The target was a bacterial PIN domain-containing protein, with this sequence: MKKTRIYIETSIVSYLTARMSRDLIVAARQQITQEWWDNHQSKFEVYISELVMQEAGIGDADAVQRRLGVIAAMPRLQVNAHVIALAKQIVRDHALPSKAIADATHIALAVVHQMEYLLTWNCKHIANAQLQKGIWSVIQQQGYPIPILCTPEELMGV

The starting design was a 66-residue minibinder: QEEEEEEVEERAQEFLKAFQKFTKLVEKAGDGEMDEEEEEELEELFFDYLEQMLKHQERMEKRRRQ

Computed backbone of the complex, before any changes:
């Protein structure tokens, strides 16, 4: 039986590798992310993308090195013409604003490459209940099945 | 070969630099609203970046087949 395919985007990598926060909500998310990574990821075929590699390369050198160290050997979903077309449609149909183009591209990567899940902490633009219907409408209009956009907490069901 | 490795590294730095330009534009806009012209410029920049990435991948695939 094939393992479930899951795409993790940059916010997951950031929470996994960031220094422990003094903010209780952030620290709880860091701990949840670490739990998923250590004890649950083996249930999945886990993918990143070239966009995740680019985003992980931005910022403080030490933080960049920590992120790249975790993801360097992971399989990468490729940007192709279908990904670009779907990302464009998500923005042009106003399912997401123009400044969330990168977030639209993460969604398009998961959709075009037939991931069952997109794992994220980006609740502003990706795991956002108010935006989901509009995003799903664009995906379905283009003829794709809809992946589950969720957080690590939702995925573990604890 | 060293030339192939050097070309790959140069292209990777070009992509990172282009992506940094994009992120600076998003940061400059902040939580404020963008007008239509600004939105079009941001979209064009990002999608041109993705198109260049696609073309690079296609070029590398052609080299491997040869």
């Amino acid at each position: 039986m094939k393992k479930t395919r899951i795409y993790i985007e940059t916010s997951i990598v950031s929470y996994l590798t960031a220094r422990m926060s003094r903010d209780l909500i952030v620290a709880a998310r860091q701990q949840i992310t670490q739990e998923w990574w250590d004890n649950h990821q083996s249930k999945f075929e886990v993918y990143i993308s070239e966009l995740v590699m680019q985003e992980a390369g931005i910022g403080d050198a030490d933080a960049v090195q920590r992120r790249l160290g975790v993801i360097a050997a992971m399989p990468r979903l490729q940007v192709n013409a279908h990904v670009i077309a779907l990302a464009k449609q998500i923005v042009r149909d106003h399912a997401l604003p123009s400044k969330a183009i990168a977030d639209a591209t993460h969604i398009a990567l998961a959709v075009v490459h037939q991931m069952e899940y997109l794992l994220t902490w980006n609740c502003k633009h990706i795991a956002n209940a108010q935006l989901q219907k509009g995003i799903w409408s664009v995906i379905q209009q283009q003829g794709y099945p809809i992946p589950i956009l969720c957080t690590p907490e939702e995925l573990m069901g604890v | 070969q060293e030339e192939e490795e050097e070309e790959v590294e140069e292209r990777a730095q070009e992509f990172l630099k282009a992506f940094q330009k994009f992120t600076k534009l998003v940061e400059k806009a902040g939580d404020g609203e963008m007008d239509e012209e600004e939105e079009e410029e941001l979209e064009e920049l990002f999608f041109d970046y993705l198109e260049q990435m696609l073309k690079h991948q296609e070029r590398m695939e052609k080299r491997r087949r040869q």

The binder's two helices, joined by a loop, lay across a partly hydrophobic site. Helix 2 set F46, F47, L50, M53 and L54 against a surface that included target L51, V79, I84, I101 and T105. Helix 1 reached target Q54 and I58, while the binder's loop met target K99 and K124.

All structures here were predicted, and every reported effect rests on a computed interface score rather than a measurement. Each mutant was made from, and compared with, the best design so far, called the parent.

## Mutant 1

L16→N, K28→E and G30→I together ranked far worse than the parent. In helix 1, L16 had rested on target G57 and I58, whereas the polar asparagine only grazed target Q54. The loop lost both the backbone hydrogen bond from G30 to target K99 and the salt bridge from D31 to target K124. Position 28 made no lasting contact either way, so the other two edits were the likelier causes.

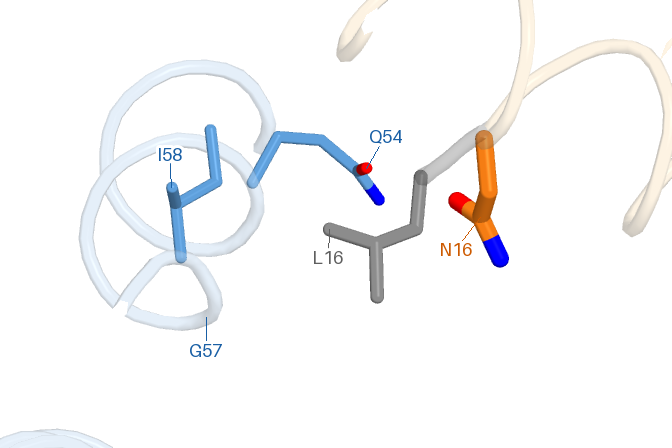
L16→N beside target Q54, G57 and I58, with the old side chain in gray, the new one in orange and target residues in blue. Dashes in these pictures mark polar contacts in a single prediction; some don't hold up in repeat predictions, and the text doesn't count them.

## Mutant 2

With F15→K, T23→R and V26→H, all in helix 1, the modelled interaction got stronger. F15 had only brushed target Q54, but lysine formed a salt bridge with target E50. H26 hydrogen-bonded to the backbone of target K99, which valine's side chain could not do, and R23 just reached target I58. The new polar contacts plausibly outweighed some lost packing at binder F19 and Q20, though no edit was tested alone. This mutant became the parent.

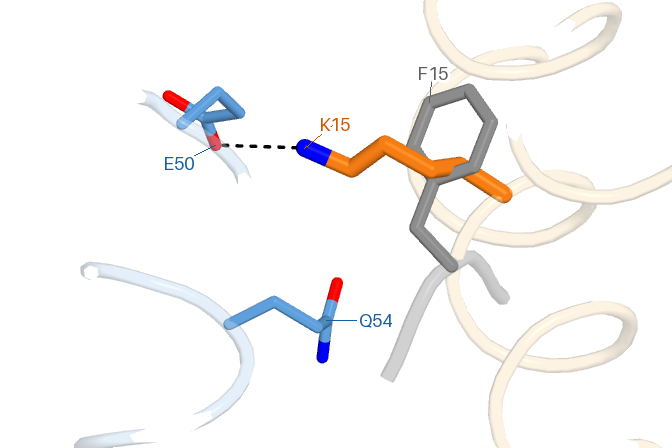
F15→K with target E50 and Q54.

## Mutant 3

The combination of D31→K, L42→N and F47→Y was predicted to be strongly deleterious. In helix 2, F47 had fitted among target I84, A87, K88 and I101; tyrosine kept only K88 and I101, perhaps because its hydroxyl suited that greasy patch poorly. N42 lost the leucine's packing on target K99, and K31 put a positive charge in a loop facing target lysines. The binder shifted, and any of the edits could have contributed.

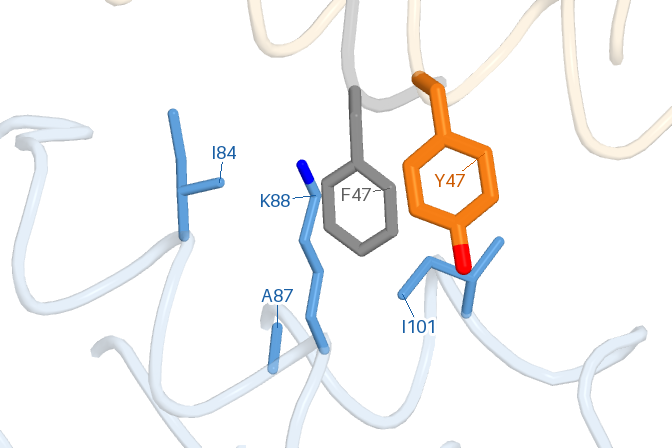
F47→Y among target I84, A87, K88 and I101.

## Mutant 4

G30→M with E43→D proved far inferior by the score. No reliable pose emerged, leaving only the parent's contacts to reason from. There, G30 made a backbone hydrogen bond to target K99, and E43 of helix 2 lay against target S98 and hydrogen-bonded to it. Methionine may have strained a turn that needed glycine's flexibility, or the shorter aspartate may have fallen short of the serine.

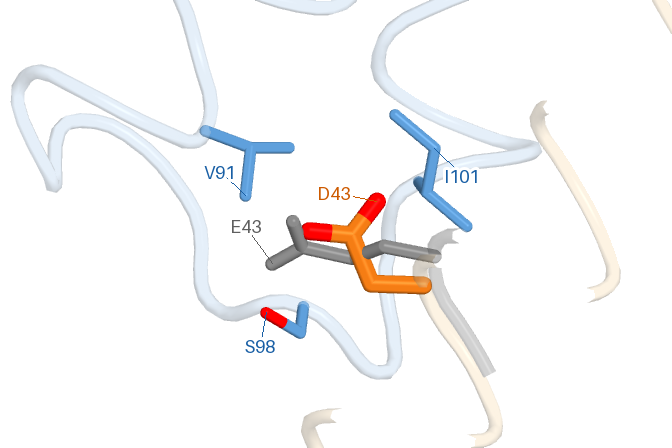
E43→D near target V91, S98 and I101.

## Mutant 5

After R23→I and Q57→H, the modelled interaction was much weaker. I23 packed more fully on target I58 than arginine had. Toward the end of helix 2, H57 still touched target Q78 but lacked the glutamine's hydrogen bond to the backbone of target V79. Binder H26, G30 and G32 also lost their hydrogen bonds to target K99. A new salt bridge between binder E51 and target K88 apparently could not compensate.

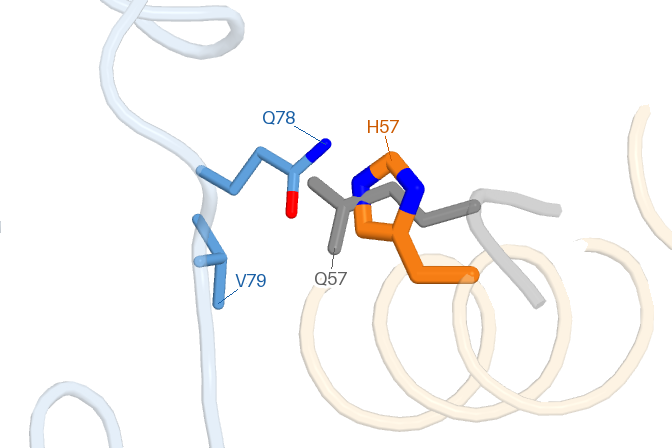
Q57→H next to target Q78 and V79.

## Mutant 6

Y49→V and E51→D, both in helix 2, ranked far below the parent. The large ring of Y49 had covered target L51 and Q54, which valine did not reach, and D51 gave up a marginal contact with target I84. The binder moved, and its F19 and F22 lost packing contacts. Removing the ring looked the costlier change.

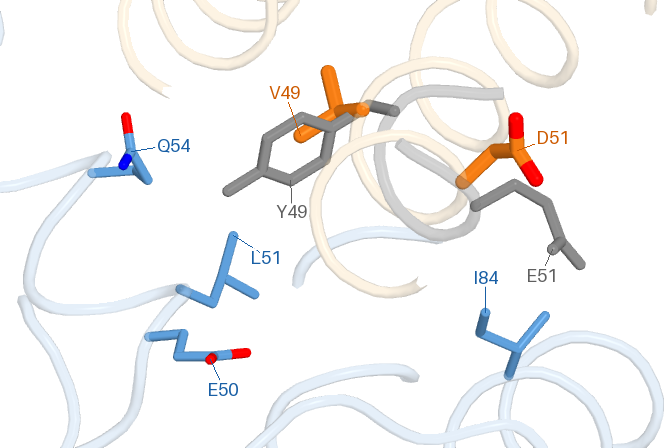
Y49→V and E51→D with target E50, L51, Q54 and I84.

## Mutant 7

The prediction for E43→S with F47→E was strongly deleterious. Serine only skimmed target S98 and I101, without the glutamate's hydrogen bond. E47 stayed against target K88 but abandoned target I84, A87 and I101, and the pose changed. A carboxylate is costly to bury, so even a neighbouring lysine probably could not make it a substitute for phenylalanine.

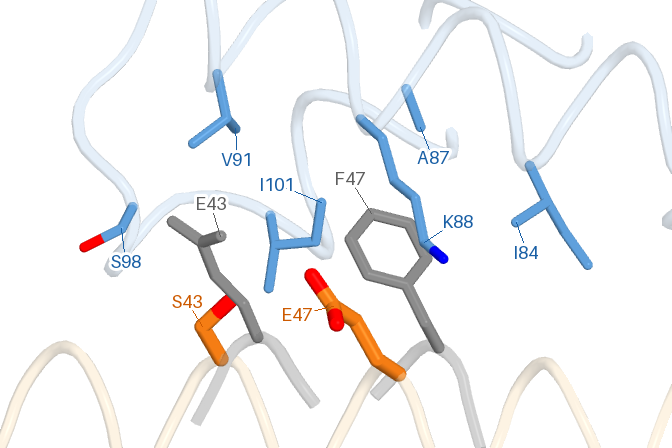
F47→E and E43→S with target I84, A87, K88, V91, S98 and I101.

## Mutant 8

Pairing G32→L with Y49→T made the modelled interaction far weaker. The binder could not be placed with confidence. In the parent, G32 had hydrogen-bonded through its backbone to target K99, and Y49 had lain over target L51 and Q54. Leucine may have distorted the loop, while threonine offered little of the ring's surface.

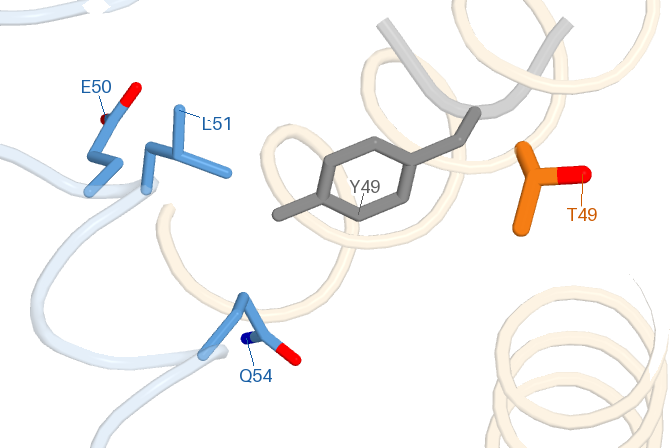
Y49→T facing target E50, L51 and Q54.

## Mutant 9

E4→L, E51→D and Q52→N were together predicted to be about neutral. Positions 4 and 52 had no stable target contact before or after. Position 51 lost its light touch on target I84, and binder M34 came away from target K99. Tolerance of E51→D here pointed to Y49→V as the main problem in mutant 6. The parent was kept.

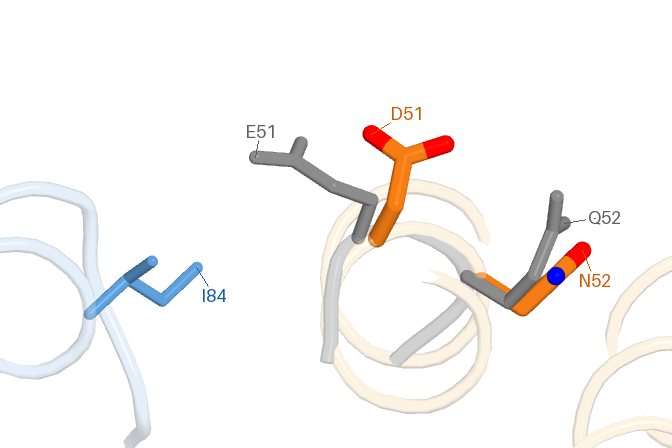
E51→D and Q52→N near target I84.

## Mutant 10

The mutant carrying A29→Y and E39→K was superior by the score. At the end of helix 1, Y29 lightly touched target K99, which alanine had not engaged. In helix 2, K39 lay against target S98 just as glutamate had, so that contact tolerated either charge. Binder Y49 gained a hydrogen bond to target Q54. These small differences did not clearly explain the gain or assign it to either edit. Both were carried forward in the new parent.

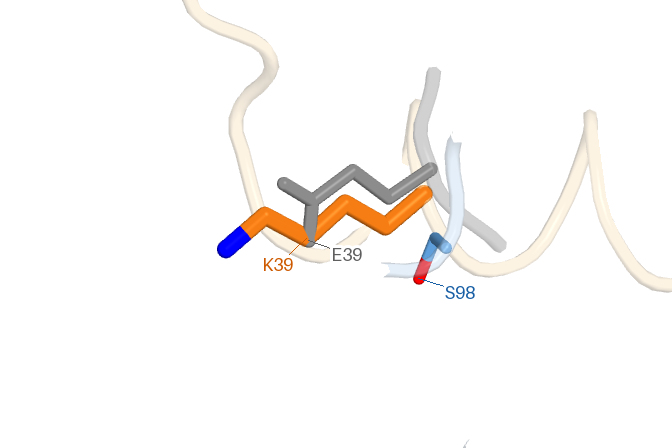
E39→K beside target S98.

## Mutant 11

Y49→A with E61→D ranked worse than the new parent. Alanine lost the tyrosine's packing on target L51 and Q54 and its hydrogen bond to Q54, while position 61 stayed clear of the target. Binder Q57 also lost its hydrogen bond to target V79. Binder K15 and F19 picked up contacts with the vacated residues, which may have softened the loss.

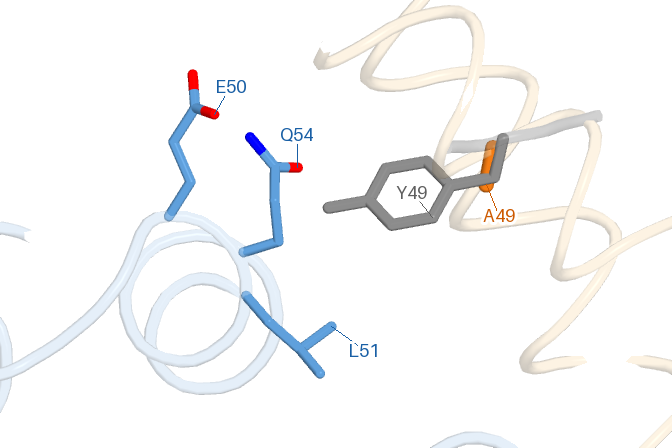
Y49→A opposite target E50, L51 and Q54.

## Mutant 12

E43→G and Q57→S gave a much weaker modelled interaction. The predicted placement was uncertain. Both original side chains had reached out from helix 2 to make hydrogen bonds, E43 to target S98 and Q57 to the backbone of target V79. Serine was probably too short to do the same, and glycine both removes the side chain and tends to destabilize a helix.

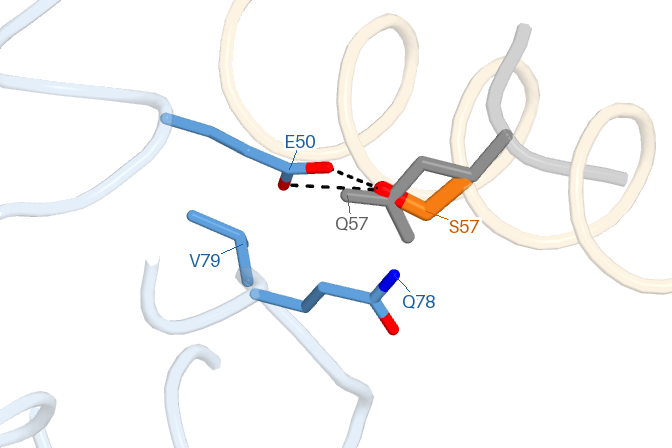
Q57→S with target E50, Q78 and V79.

## Mutant 13

E7→M, Q20→G and L54→N were collectively far inferior by the score. L54 of helix 2 had nestled against target V79, N80 and I84; asparagine, similar in size but polar, merely skirted target V79, N80 and A81. The hydrogen bond from binder Y49 to target Q54 also disappeared. Positions 7 and 20 held no persistent contacts, so lost hydrophobic packing was a likely cause, although glycine might also have loosened helix 1.

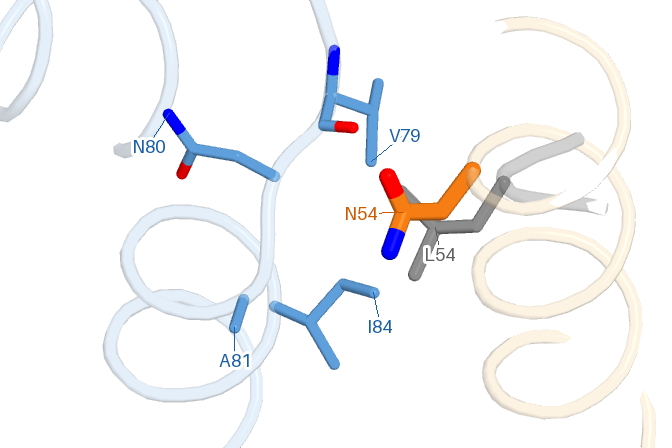
L54→N by target V79, N80, A81 and I84.

## Mutant 14

F22→W with L50→V left the ranking essentially unchanged. In helix 1, the larger W22 kept the contact with target I101 and added target A102. In helix 2, the smaller V50 held target I84 but no longer reached target T105. Both edits preserved hydrophobic character, so each may have been tolerated, or a gain may have masked a loss. Neither was adopted.

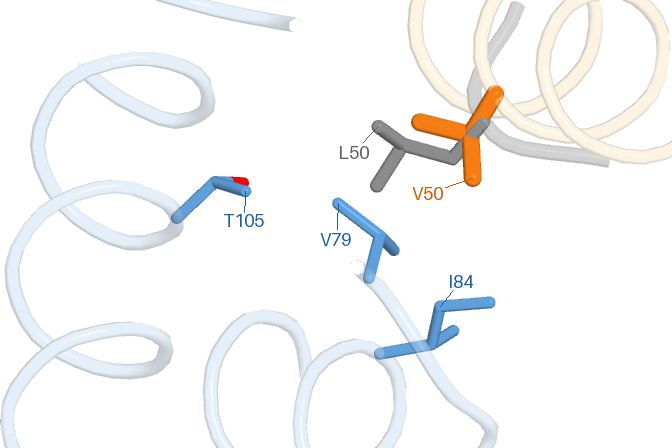
L50→V with target V79, I84 and T105.

## Mutant 15

Introducing F46→L, Y49→Q and E51→Y was predicted to be highly deleterious. No dependable pose was found. F46 had sat centrally, against target L51, I101, A102 and T105, with Y49 sharing target L51. Replacing both rings presumably left this surface poorly covered. The effect of a bulky tyrosine at the peripheral position 51 could not be separated out.

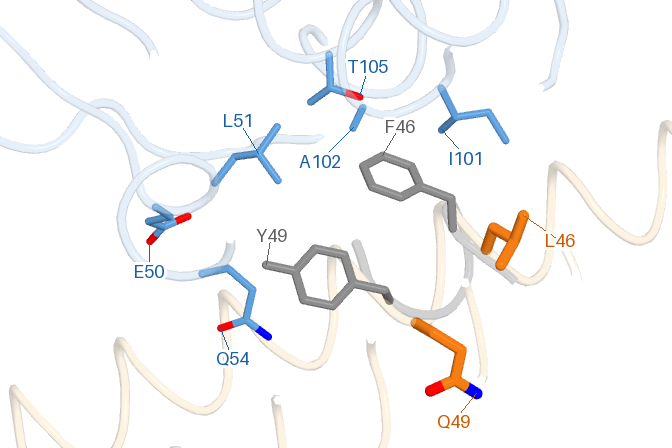
F46→L and Y49→Q with target E50, L51, Q54, I101, A102 and T105.

## Mutant 16

R23→K together with M53→F ranked much worse. Lysine kept the arginine's charge but lost its packing on target I58. In helix 2, F53 touched target E50 and V79, as methionine had. The contacts did not account for so large a drop, though a rigid ring may have fitted less comfortably than a flexible chain.

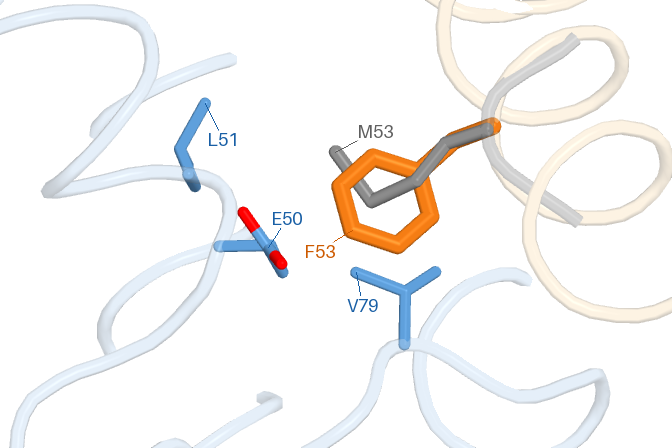
M53→F against target E50, L51 and V79.

## Mutant 17

With F47→A and Y49→R, the modelled interaction became far weaker. The prediction did not settle on a trustworthy pose. Alanine would be too small to span target I84, A87, K88 and I101 as F47 had, and arginine would put a charge where Y49 had covered target L51. Either could explain the result.

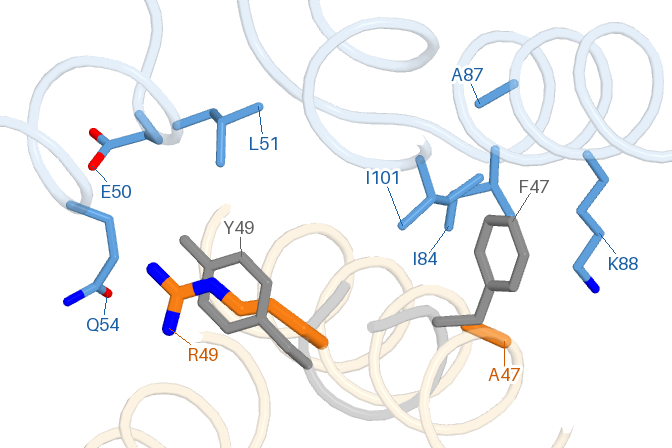
F47→A and Y49→R, laid onto the parent's pose, with target E50, L51, Q54, I84, A87, K88 and I101.

## The resulting design

The best design overall was mutant 10, which carried F15→K, T23→R, V26→H, A29→Y and E39→K: QEEEEEEVEERAQEKLKAFQKFRKLHEKYGDGEMDEEEKEELEELFFDYLEQMLKHQERMEKRRRQ

It ranked far better than the start, and its interface was predicted with confidence. The salt bridge between binder K15 and target E50 was not among its steady contacts.

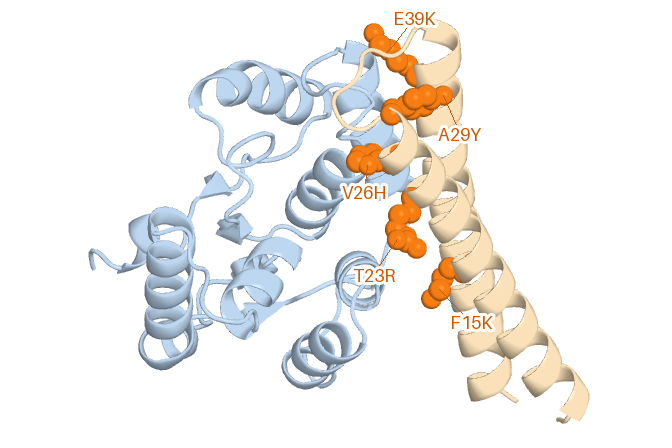
The whole final complex, with the target in pale blue, the binder in pale orange and side chains that differ from the start as orange spheres.

## What the target wants

The predictions favor a hydrophobic face on helix 2: phenylalanine at 46 against target L51, I101, A102 and T105; phenylalanine at 47 against target I84, A87, K88 and I101; and tyrosine at 49 over target L51 and Q54. Aliphatic side chains at 50, 53 and 54 extend this face toward target V79. On helix 1, F19 and R23 cover target I58, and an aromatic ring at 22 meets target I101.

Around that core, they favor polar side chains with enough reach: E43 for target S98, Q57 for the backbone of target V79, and H26 for the backbone of target K99. The loop appears best with glycines at 30 and 32 bonding to target K99, and D31 pairing with target K124.

Most of this evidence came from combined edits, but the predictions argue against shrinking the rings at 46, 47 and 49, adding polarity at 47 or 54, shortening 43 or 57, and replacing the loop glycines with bulky residues. They leave more freedom at the periphery, such as positions 4 and 52, and favor seeking gains along the rim of the interface while preserving its core.